Substitutions in an antibody Fv modelled against a MarR family transcriptional regulator

The target is a MarR family transcriptional regulator from Bacillales, with the sequence: MNKDKLLKKLQNASRGNFFSMEIAKATEDDEHKIEELVKELEREGKIKLRECVQREYSVYLYGIIKYASE

The starting Fv, with VH and VL each numbered sequentially, is: VH: EVQLVQSGAEVKKPGESLKISCKGSGYKFTNSVIGWVRQMPGKGLEWMGDINARDLVTTYSEKFKVQVTISADKSISTAYLQWSSLKASDTAMYYCARILKSIGPYQSRVFSYWGQGTLVTVSS VL: DIVMTQTPLSLSVTPGQPASISCRSSQSLLDSDDDDLLHWYLQKPGQSPQLLIYKADDRRSGVPDRFSGSGSGTDFTLKISRVEAEDVGVYYCSQSYETPPTFGQGTKVEIK

Predicted starting complex, target first:
Amino acid sequence: MNKDKLLKKLQNASRGNFFSMEIAKATEDDEHKIEELVKELEREGKIKLRECVQREYSVYLYGIIKYASE
Amino acid sequence: EVQLVQSGAEVKKPGESLKISCKGSGYKFTNSVIGWVRQMPGKGLEWMGDINARDLVTTYSEKFKVQVTISADKSISTAYLQWSSLKASDTAMYYCARILKSIGPYQSRVFSYWGQGTLVTVSS
Amino acid sequence: DIVMTQTPLSLSVTPGQPASISCRSSQSLLDSDDDDLLHWYLQKPGQSPQLLIYKADDRRSGVPDRFSGSGSGTDFTLKISRVEAEDVGVYYCSQSYETPPTFGQGTKVEIK
Repeated sequence: MNKDKLLKKLQNASRGNFFSMEIAKATEDDEHKIEELVKELEREGKIKLRECVQREYSVYLYGIIKYASE
Repeated sequence: EVQLVQSGAEVKKPGESLKISCKGSGYKFTNSVIGWVRQMPGKGLEWMGDINARDLVTTYSEKFKVQVTISADKSISTAYLQWSSLKASDTAMYYCARILKSIGPYQSRVFSYWGQGTLVTVSS
Repeated sequence: DIVMTQTPLSLSVTPGQPASISCRSSQSLLDSDDDDLLHWYLQKPGQSPQLLIYKADDRRSGVPDRFSGSGSGTDFTLKISRVEAEDVGVYYCSQSYETPPTFGQGTKVEIK
């Protein structure tokens, strides 16, 4: 999963500008990868992250989509 | 470090039984599904089935479900593949592989770590 | 069962040159979460398979960035930007969209 793909998933899951979703881990790497990607999206101003919770086989994400020019 | 270590190579005659093993280490065994994959000499990969290490529920390929039994022993982090009566056509390399346990009703089968393989030779 | 078709079945590459392997599925591998459940494995000579790329384009930790995956739906590609001697072996695509999971026939990559 890359940064653009993750942003698309968060946008597709959003209601209004809020997102709440659980992303399944496909490999042992995903714990670290997903967390890094959401932090990068937040640094770029694409999202405001409120929660990032590591679970046994998923990562739970809650936050706000920040739309450019809108 | 995640490792899957398989039992050694086997040379058998048709009609004999066999049980091969796959021992996992470096991870929580009950958080995984252990799959078995056959590779016939000079051929590609075939999924045979898998076992959920937590509840010991098995899923079999239709091709293999009457030919093999998949089991596990949680106390020693080991999965097994066994035949009650080997055939010459069972000659192949057999791999175990770790699948991370999925959320929801699907078991998405990404084989993230593989054992070294167990060569089984069955000849008259 | 979903049939996975790889092309080419054999590929001979000069070191440092790019290589490209195609994998086509008999039906879409795109799930309801917009994930393409297509994975790439490499089996080096005398070794067990190893996961290179999962979900079409996600590189496994420790896999060099010269490996990349692309595609969606039914058509997928694995690219090696500059082939090295250690990249020789048989490459398999695999789907995990439905049971049974199935593999392509393999693409043998060798150095010329």

All structures and binding outcomes described here are computational predictions, and none is an experimental measurement.

Candidate 1. VL S61R is predicted to be neutral relative to the starting design, which remains the running best. VL Ser61, in CDR-L2, hydrogen bonds to target Asp29 through its backbone, and arginine keeps that bond without adding a salt bridge. A main-chain contact needs no particular side chain, which probably explains the tolerance. Elsewhere, VH Asn31 loses its contact with target Glu56 at no evident cost.

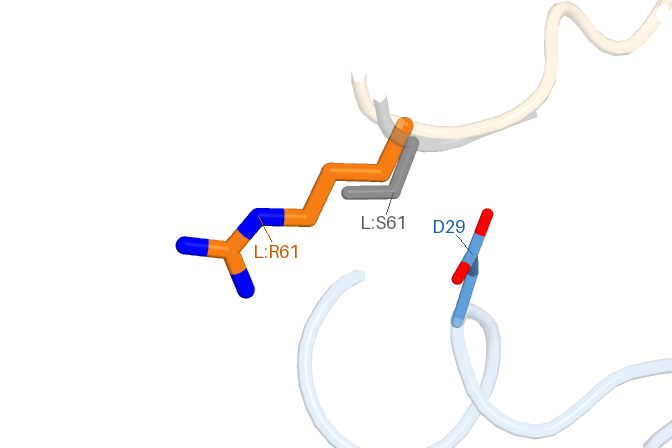
VL S61R is shown beside target Asp29, with the old side chain in gray, the new one in orange and the target in blue. Throughout, dashed lines are the polar contacts of just the one model drawn; the description keeps to bonds found in a majority of the models.

Candidate 2. With VL D58S, predicted binding is essentially unchanged, and the substitution is not kept. VL Asp58, in CDR-L2, lies against target Met1, hydrogen bonds to its backbone and forms a salt bridge with target Lys33, but it also sits near the like charge of target Asp30. Serine retains only the hydrogen bond. VL Tyr54 loses its bond to target Lys33, while new bonds link VH Asn31 to target Tyr57 and VL Asp57 to the backbone of target Met1. These gains and the relief of repulsion may offset the losses.

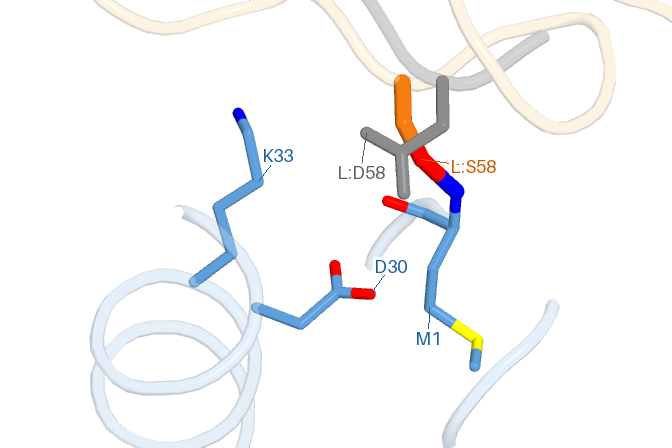
VL D58S is shown with target Met1, Asp30 and Lys33.

Candidate 3. VL D58Y scores far below the running best. Tyrosine removes the charge that pairs with target Lys33 and puts a large ring where a short side chain adjoins target Met1. The complex cannot be placed reliably, so the new contacts are unknown. Since serine also removes the charge and is tolerated, bulk is the likelier cause.

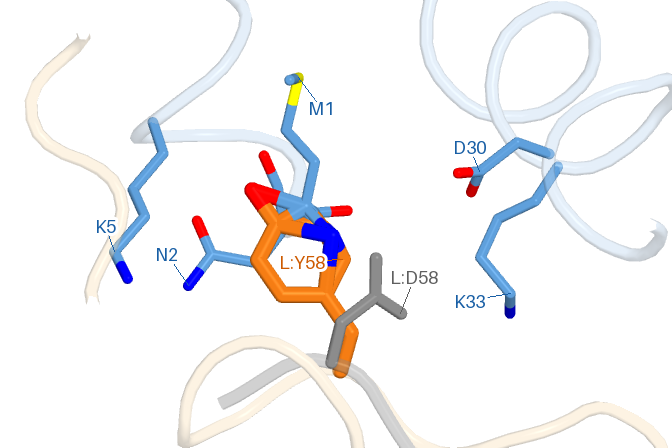
VL D58Y is shown with target Met1, Asn2, Lys5, Asp30 and Lys33.

Candidate 4. The modelled interaction gets much weaker with VH L100F + VL D35T + VL Y54W. In the running best, VH Leu100 of CDR-H3 rests on target Lys25, Ala26 and Thr27, and VL Asp35 of CDR-L1 pairs with target Lys9. The framework residue VL Tyr54 lies against target Ala26, Thr27 and Asp30 and hydrogen bonds to target Thr27, Asp30 and Lys33. The candidate enlarges two side chains facing the same target loop and removes a charge. It yields no dependable structure, and the loss cannot be assigned to one substitution.

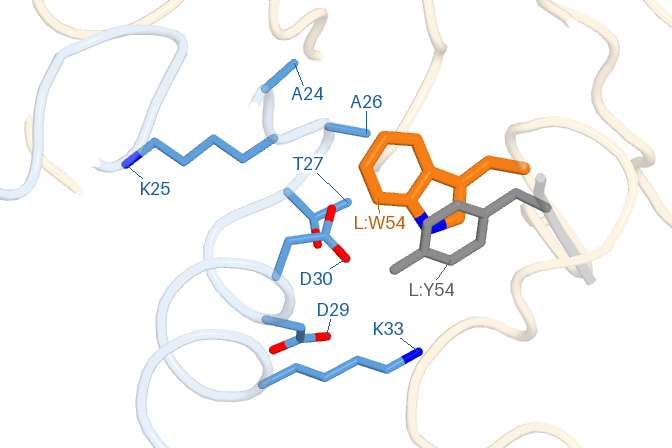
VL Y54W is shown with the target segment from Ala24 to Thr27 and target Asp29, Asp30 and Lys33.

Candidate 5. VL D35K + VL Y54G + VL R59Y is predicted to be strongly deleterious. Lysine reverses the charge facing target Lys9, and glycine deletes the ring and hydroxyl that meet target Thr27 and Asp30. Tyrosine replaces a CDR-L2 arginine whose backbone bonds to target Lys33. The first two changes are chemically plausible causes, but the binding geometry is unresolved and their effects cannot be separated.

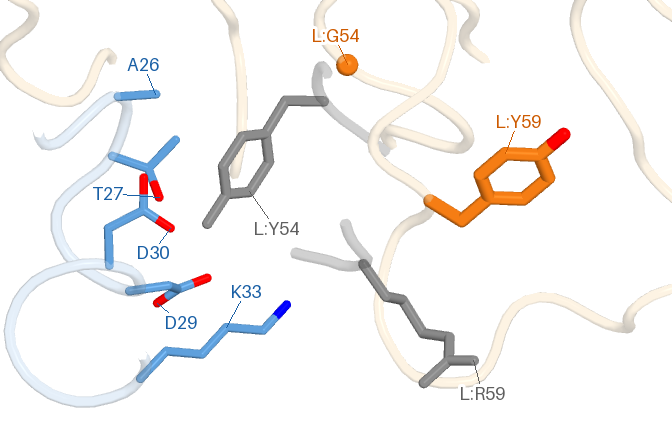
VL Y54G and VL R59Y are shown with target Ala26, Thr27, Asp29, Asp30 and Lys33.

Candidate 6. VH R54Y scores about level with the running best and is not carried forward. VH Arg54, in CDR-H2, forms a salt bridge with target Glu56, whereas tyrosine finds no persistent partner. VH Ile103 also loses contact with target Ala24 and Ser58, and VH Asn31 gains a hydrogen bond to target Tyr57. The salt bridge thus appears dispensable in this background.

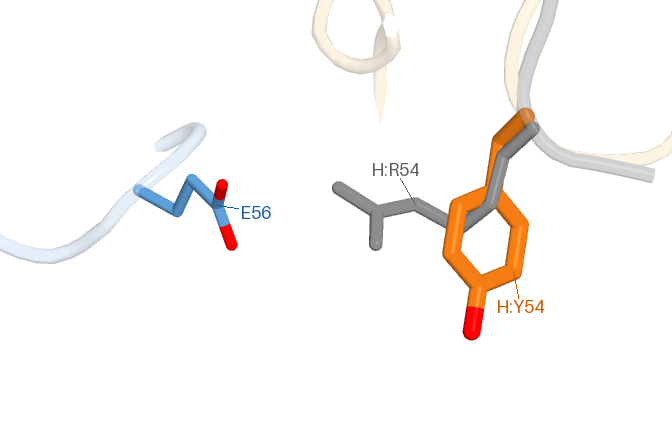
VH R54Y is shown with target Glu56.

Candidate 7. Predicted binding is much weaker with VL Y54R. Arginine could in principle pair with target Asp30, but no trustworthy arrangement of the complex emerges. This single substitution shows that the framework position is sensitive in its own right. A flexible, charged side chain probably cannot reproduce the way tyrosine combines packing with hydrogen bonds to target Thr27, Asp30 and Lys33.

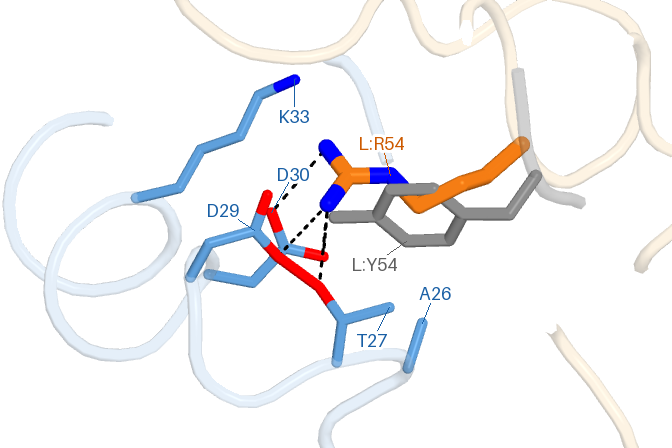
VL Y54R is shown with target Ala26, Thr27, Asp29, Asp30 and Lys33.

Candidate 8. VH I103M + VH S112Y + VL Y54D is predicted to impair binding severely. In CDR-H3 of the running best, VH Ile103 contacts target Glu22, Ala24, Tyr57 and Ser58, while VH Ser112 touches target Thr27 and hydrogen bonds to target Glu28. The new complex is too uncertain for its contacts to be read. Replacing VL Tyr54 with an acid near target Asp30 could be sufficient to explain the result, so little can be concluded about the two VH substitutions.

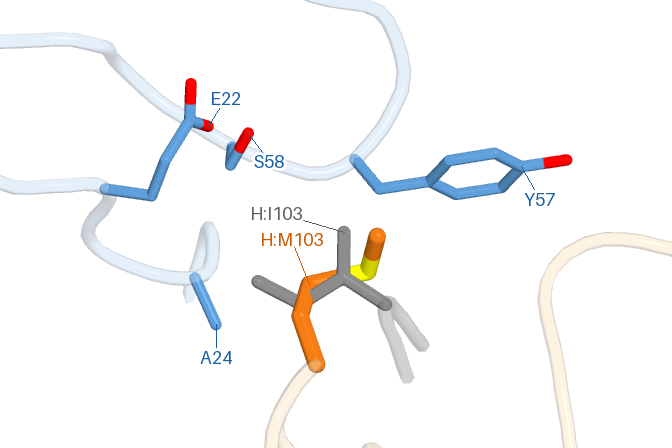
VH I103M is shown with target Glu22, Ala24, Tyr57 and Ser58.

Candidate 9. VH L100Y is predicted to improve binding and becomes the running best. Tyrosine keeps the contacts of leucine with target Lys25, Ala26 and Thr27, extends them to target Glu28 and Glu31, and hydrogen bonds to the latter. A long aromatic side chain with a polar tip seems well suited to spanning this loop and the acidic start of the adjoining helix. The gain comes although VH Lys28 and VH Asn31 lose contact with target Glu56, as does VH Ile103 with target Ala24.

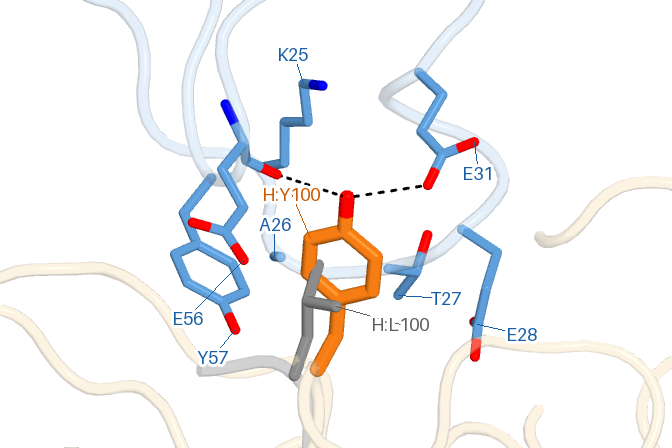
VH L100Y is shown with the target segment from Lys25 to Glu28 and target Glu31, Glu56 and Tyr57.

Candidate 10. VH R54F + VH S112N + VL D58F scores far below the new running best. The replaced residues provide a salt bridge to target Glu56, a hydrogen bond to target Glu28, and contacts with target Met1 and Lys33, respectively. No reliable structure shows what takes their place. Tyrosine alone is tolerated at VH position 54 but not at VL position 58, which makes VL D58F a reasonable suspect, although VH S112N may contribute.

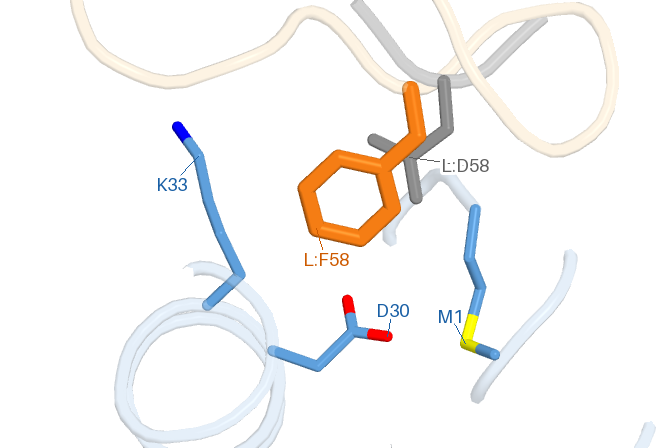
VL D58F is shown with target Met1, Asp30 and Lys33.

Candidate 11. With VH Y113D + VL D35K + VL S61A, the modelled interaction gets far weaker. VH Tyr113, in CDR-H3, lies against target Glu28, and aspartate puts a like charge there instead. That glutamate also loses its packing with VH Arg98, its hydrogen bond with VH Ser112 and its salt bridge with VL Arg60. VL Lys35 gives up the pairing with target Lys9, whereas VL Ala61 preserves the backbone bond to target Asp29. The two charge changes are the probable causes, and a new salt bridge between VL Lys55 and target Asp30 does not make up for the losses.

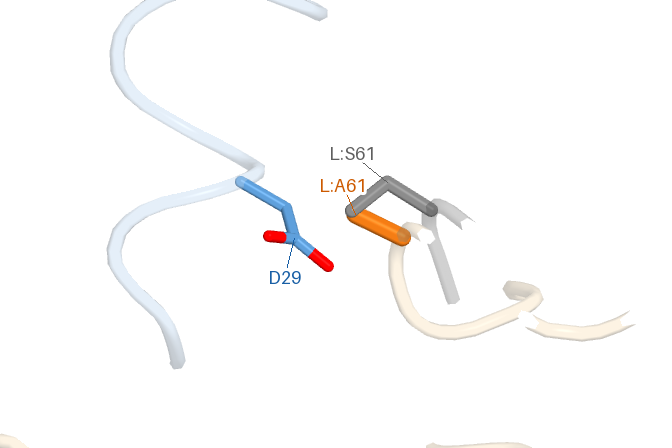
VL S61A is shown with target Asp29.

Candidate 12. VH K101A is predicted to be neutral, leaving the running best as it is. VH Lys101, in CDR-H3, rests against target Tyr57, and alanine does the same. The contact apparently needs neither the length nor the charge of lysine.

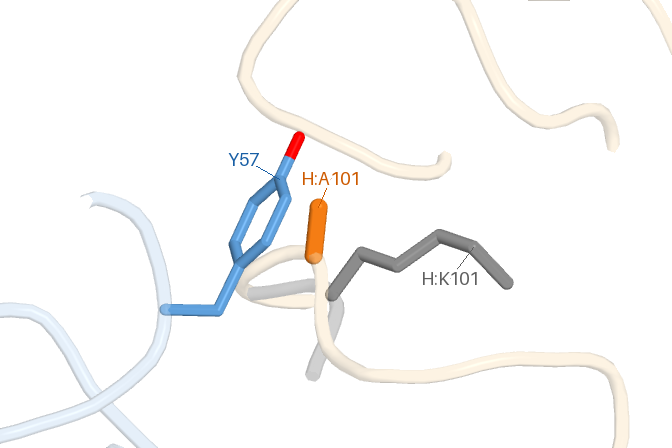
VH K101A is shown with target Tyr57.

Candidate 13. Predicted binding is stronger with VH R98K + VH K101A + VH G104R, and all three CDR-H3 substitutions are carried forward. VH Lys98 keeps the salt bridge to target Glu28 without the packing that arginine provides, and VH Ala101 still touches target Tyr57. Neither glycine nor arginine at VH position 104 makes a lasting target contact, and VL Arg60 loses its salt bridge to target Glu28. These contacts do not explain the gain. Since VH K101A alone is neutral, the benefit presumably involves one or both of the other substitutions.

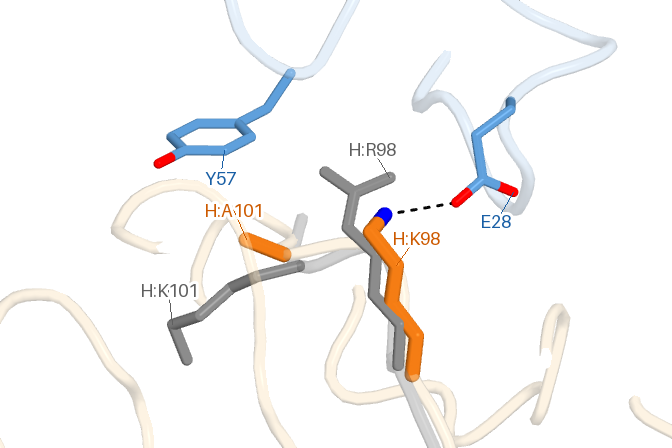
VH K101A and VH R98K are shown with target Glu28 and Tyr57.

Candidate 14. VH Y100R scores below the running best. Arginine still covers target Lys25, Ala26 and Thr27, forms a salt bridge with target Glu31 and bonds to the backbone of target Glu56. However, it lacks the packing of tyrosine against target Glu28 and Glu31 and brings a positive charge close to target Lys25. A neutral ring seems to suit this surface of mixed charge better.

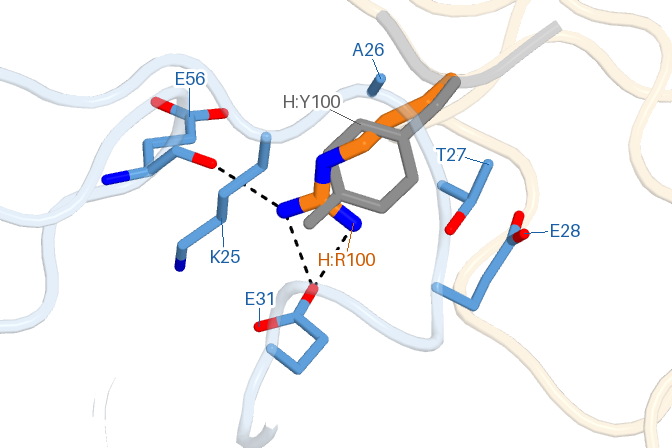
VH Y100R is shown with the target segment from Lys25 to Glu28 and target Glu31 and Glu56.

Candidate 15. VL Y54F is predicted to impair binding greatly. Phenylalanine stays against target Ala26 and Thr27 and touches target Asp29 in place of Asp30, but the hydrogen bonds to target Thr27, Asp30 and Lys33 disappear. The two side chains differ only by a hydroxyl, so that group appears central to the contribution of VL Tyr54.

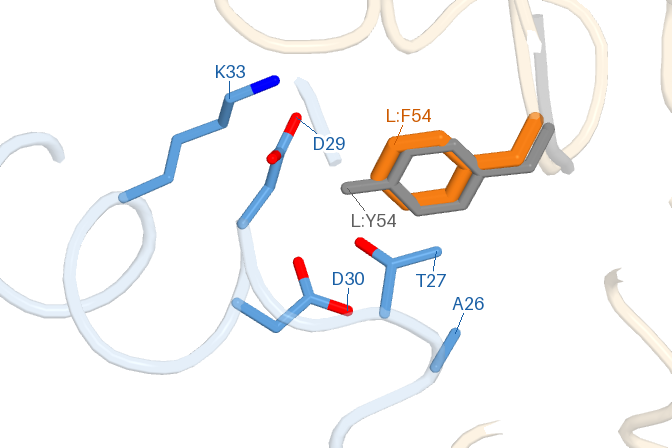
VL Y54F is shown with target Ala26, Thr27, Asp29, Asp30 and Lys33.

Candidate 16. The modelled interaction gets weaker with VL Y54L. Leucine touches only target Thr27 and makes none of the hydrogen bonds of tyrosine. Elsewhere, the backbone of VL Lys55 gains a bond to target Lys5, and VL Arg60 recovers its salt bridge with target Glu28. These adjustments may explain why leucine costs less than phenylalanine, although both lack the hydroxyl.

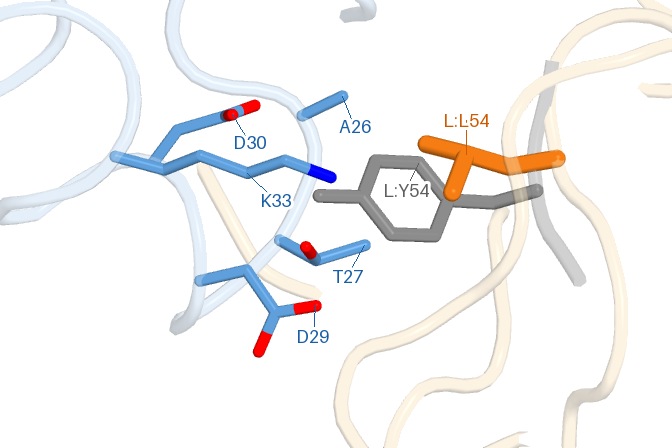
VL Y54L is shown with target Ala26, Thr27, Asp29, Asp30 and Lys33.

Candidate 17. VL D57N is predicted to be beneficial and joins the running best. In CDR-L2, the salt bridge from aspartate to target Lys5 gives way to hydrogen bonds from asparagine to target Asn2 and Lys5. New bonds involving backbone atoms link VL Tyr54 to target Met1, VL Lys55 to target Lys5 and VL Asp58 to target Asn2. VL Tyr54 and VL Asp58 both release target Lys33, and VL Asp58 no longer sits close to target Asp30. An amide can both donate and accept hydrogen bonds, which may help this loop settle against the target's N-terminus.

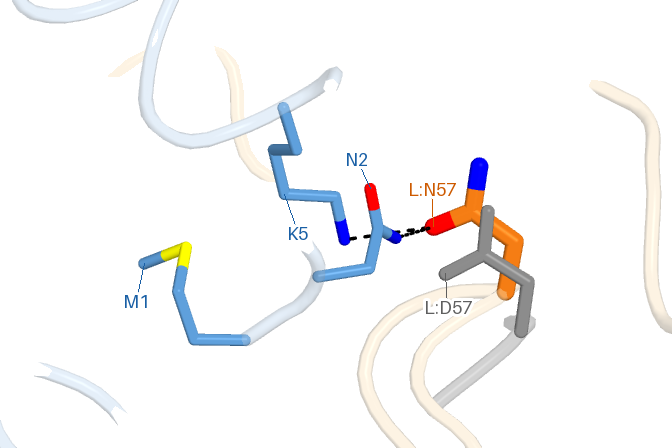
VL D57N is shown with target Met1, Asn2 and Lys5.

Candidate 18. With VH Y100N, predicted binding is far weaker. In the running best, VH Tyr100 covers the target from Lys25 to Glu28, touches target Glu31 and Tyr57, and hydrogen bonds to target Glu31. Asparagine bonds to the backbone of target Lys25 and Thr27 but packs only against the latter. Several VL bonds to the target's N-terminal residues are also lost. New contacts elsewhere, including a salt bridge from VH Lys28 to target Glu56, apparently cannot replace the broad coverage of the ring.

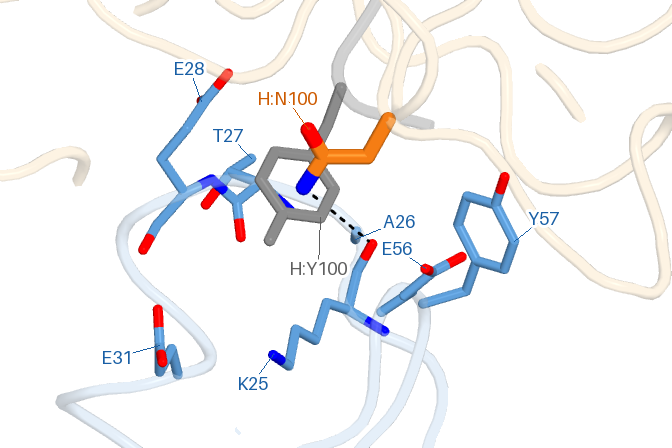
VH Y100N is shown with the target segment from Lys25 to Glu28 and target Glu31, Glu56 and Tyr57.

The best design overall is candidate 17, which carries VH R98K + VH L100Y + VH K101A + VH G104R + VL D57N. Its predicted binding is far stronger than that of the starting Fv, and its interface is modelled with confidence. Its sequence is: VH: EVQLVQSGAEVKKPGESLKISCKGSGYKFTNSVIGWVRQMPGKGLEWMGDINARDLVTTYSEKFKVQVTISADKSISTAYLQWSSLKASDTAMYYCAKIYASIRPYQSRVFSYWGQGTLVTVSS VL: DIVMTQTPLSLSVTPGQPASISCRSSQSLLDSDDDDLLHWYLQKPGQSPQLLIYKANDRRSGVPDRFSGSGSGTDFTLKISRVEAEDVGVYYCSQSYETPPTFGQGTKVEIK

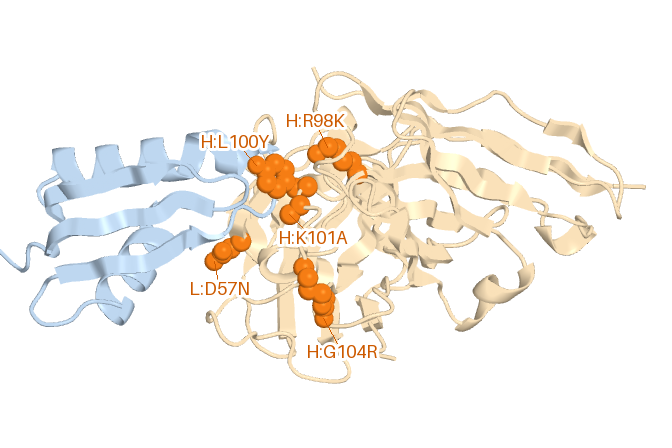
The final complex is shown with the target in pale blue, the Fv in pale orange and the side chains that differ from the start as orange spheres.

The predictions favor a binder that holds the target stretch from Lys25 to Glu31 with two tyrosines, each combining packing with hydrogen bonding. VH Tyr100 reaches target Glu31 and is preferred to leucine, arginine and asparagine. VL Tyr54 bonds to target Thr27 and Asp30, and no replacement tried matches it, even phenylalanine. Beside the target's N-terminus, the predictions favor a neutral amide over an acid at VL position 57 and a small side chain at VL position 58.

Complementary charges surround this core, with VH Lys98 and VL Arg60 facing target Glu28 and VL Asp35 facing target Lys9. VH Ser112 and VH Tyr113 also engage target Glu28. Support for these residues is less direct, since it comes from contacts and combined substitutions. VH positions 54 and 101 and VL position 61 tolerate the single changes tried. The predictions argue against replacing either key tyrosine, against an aromatic ring at VL position 58 and, more tentatively, against placing like charges opposite target Glu28, Lys9 or Lys25.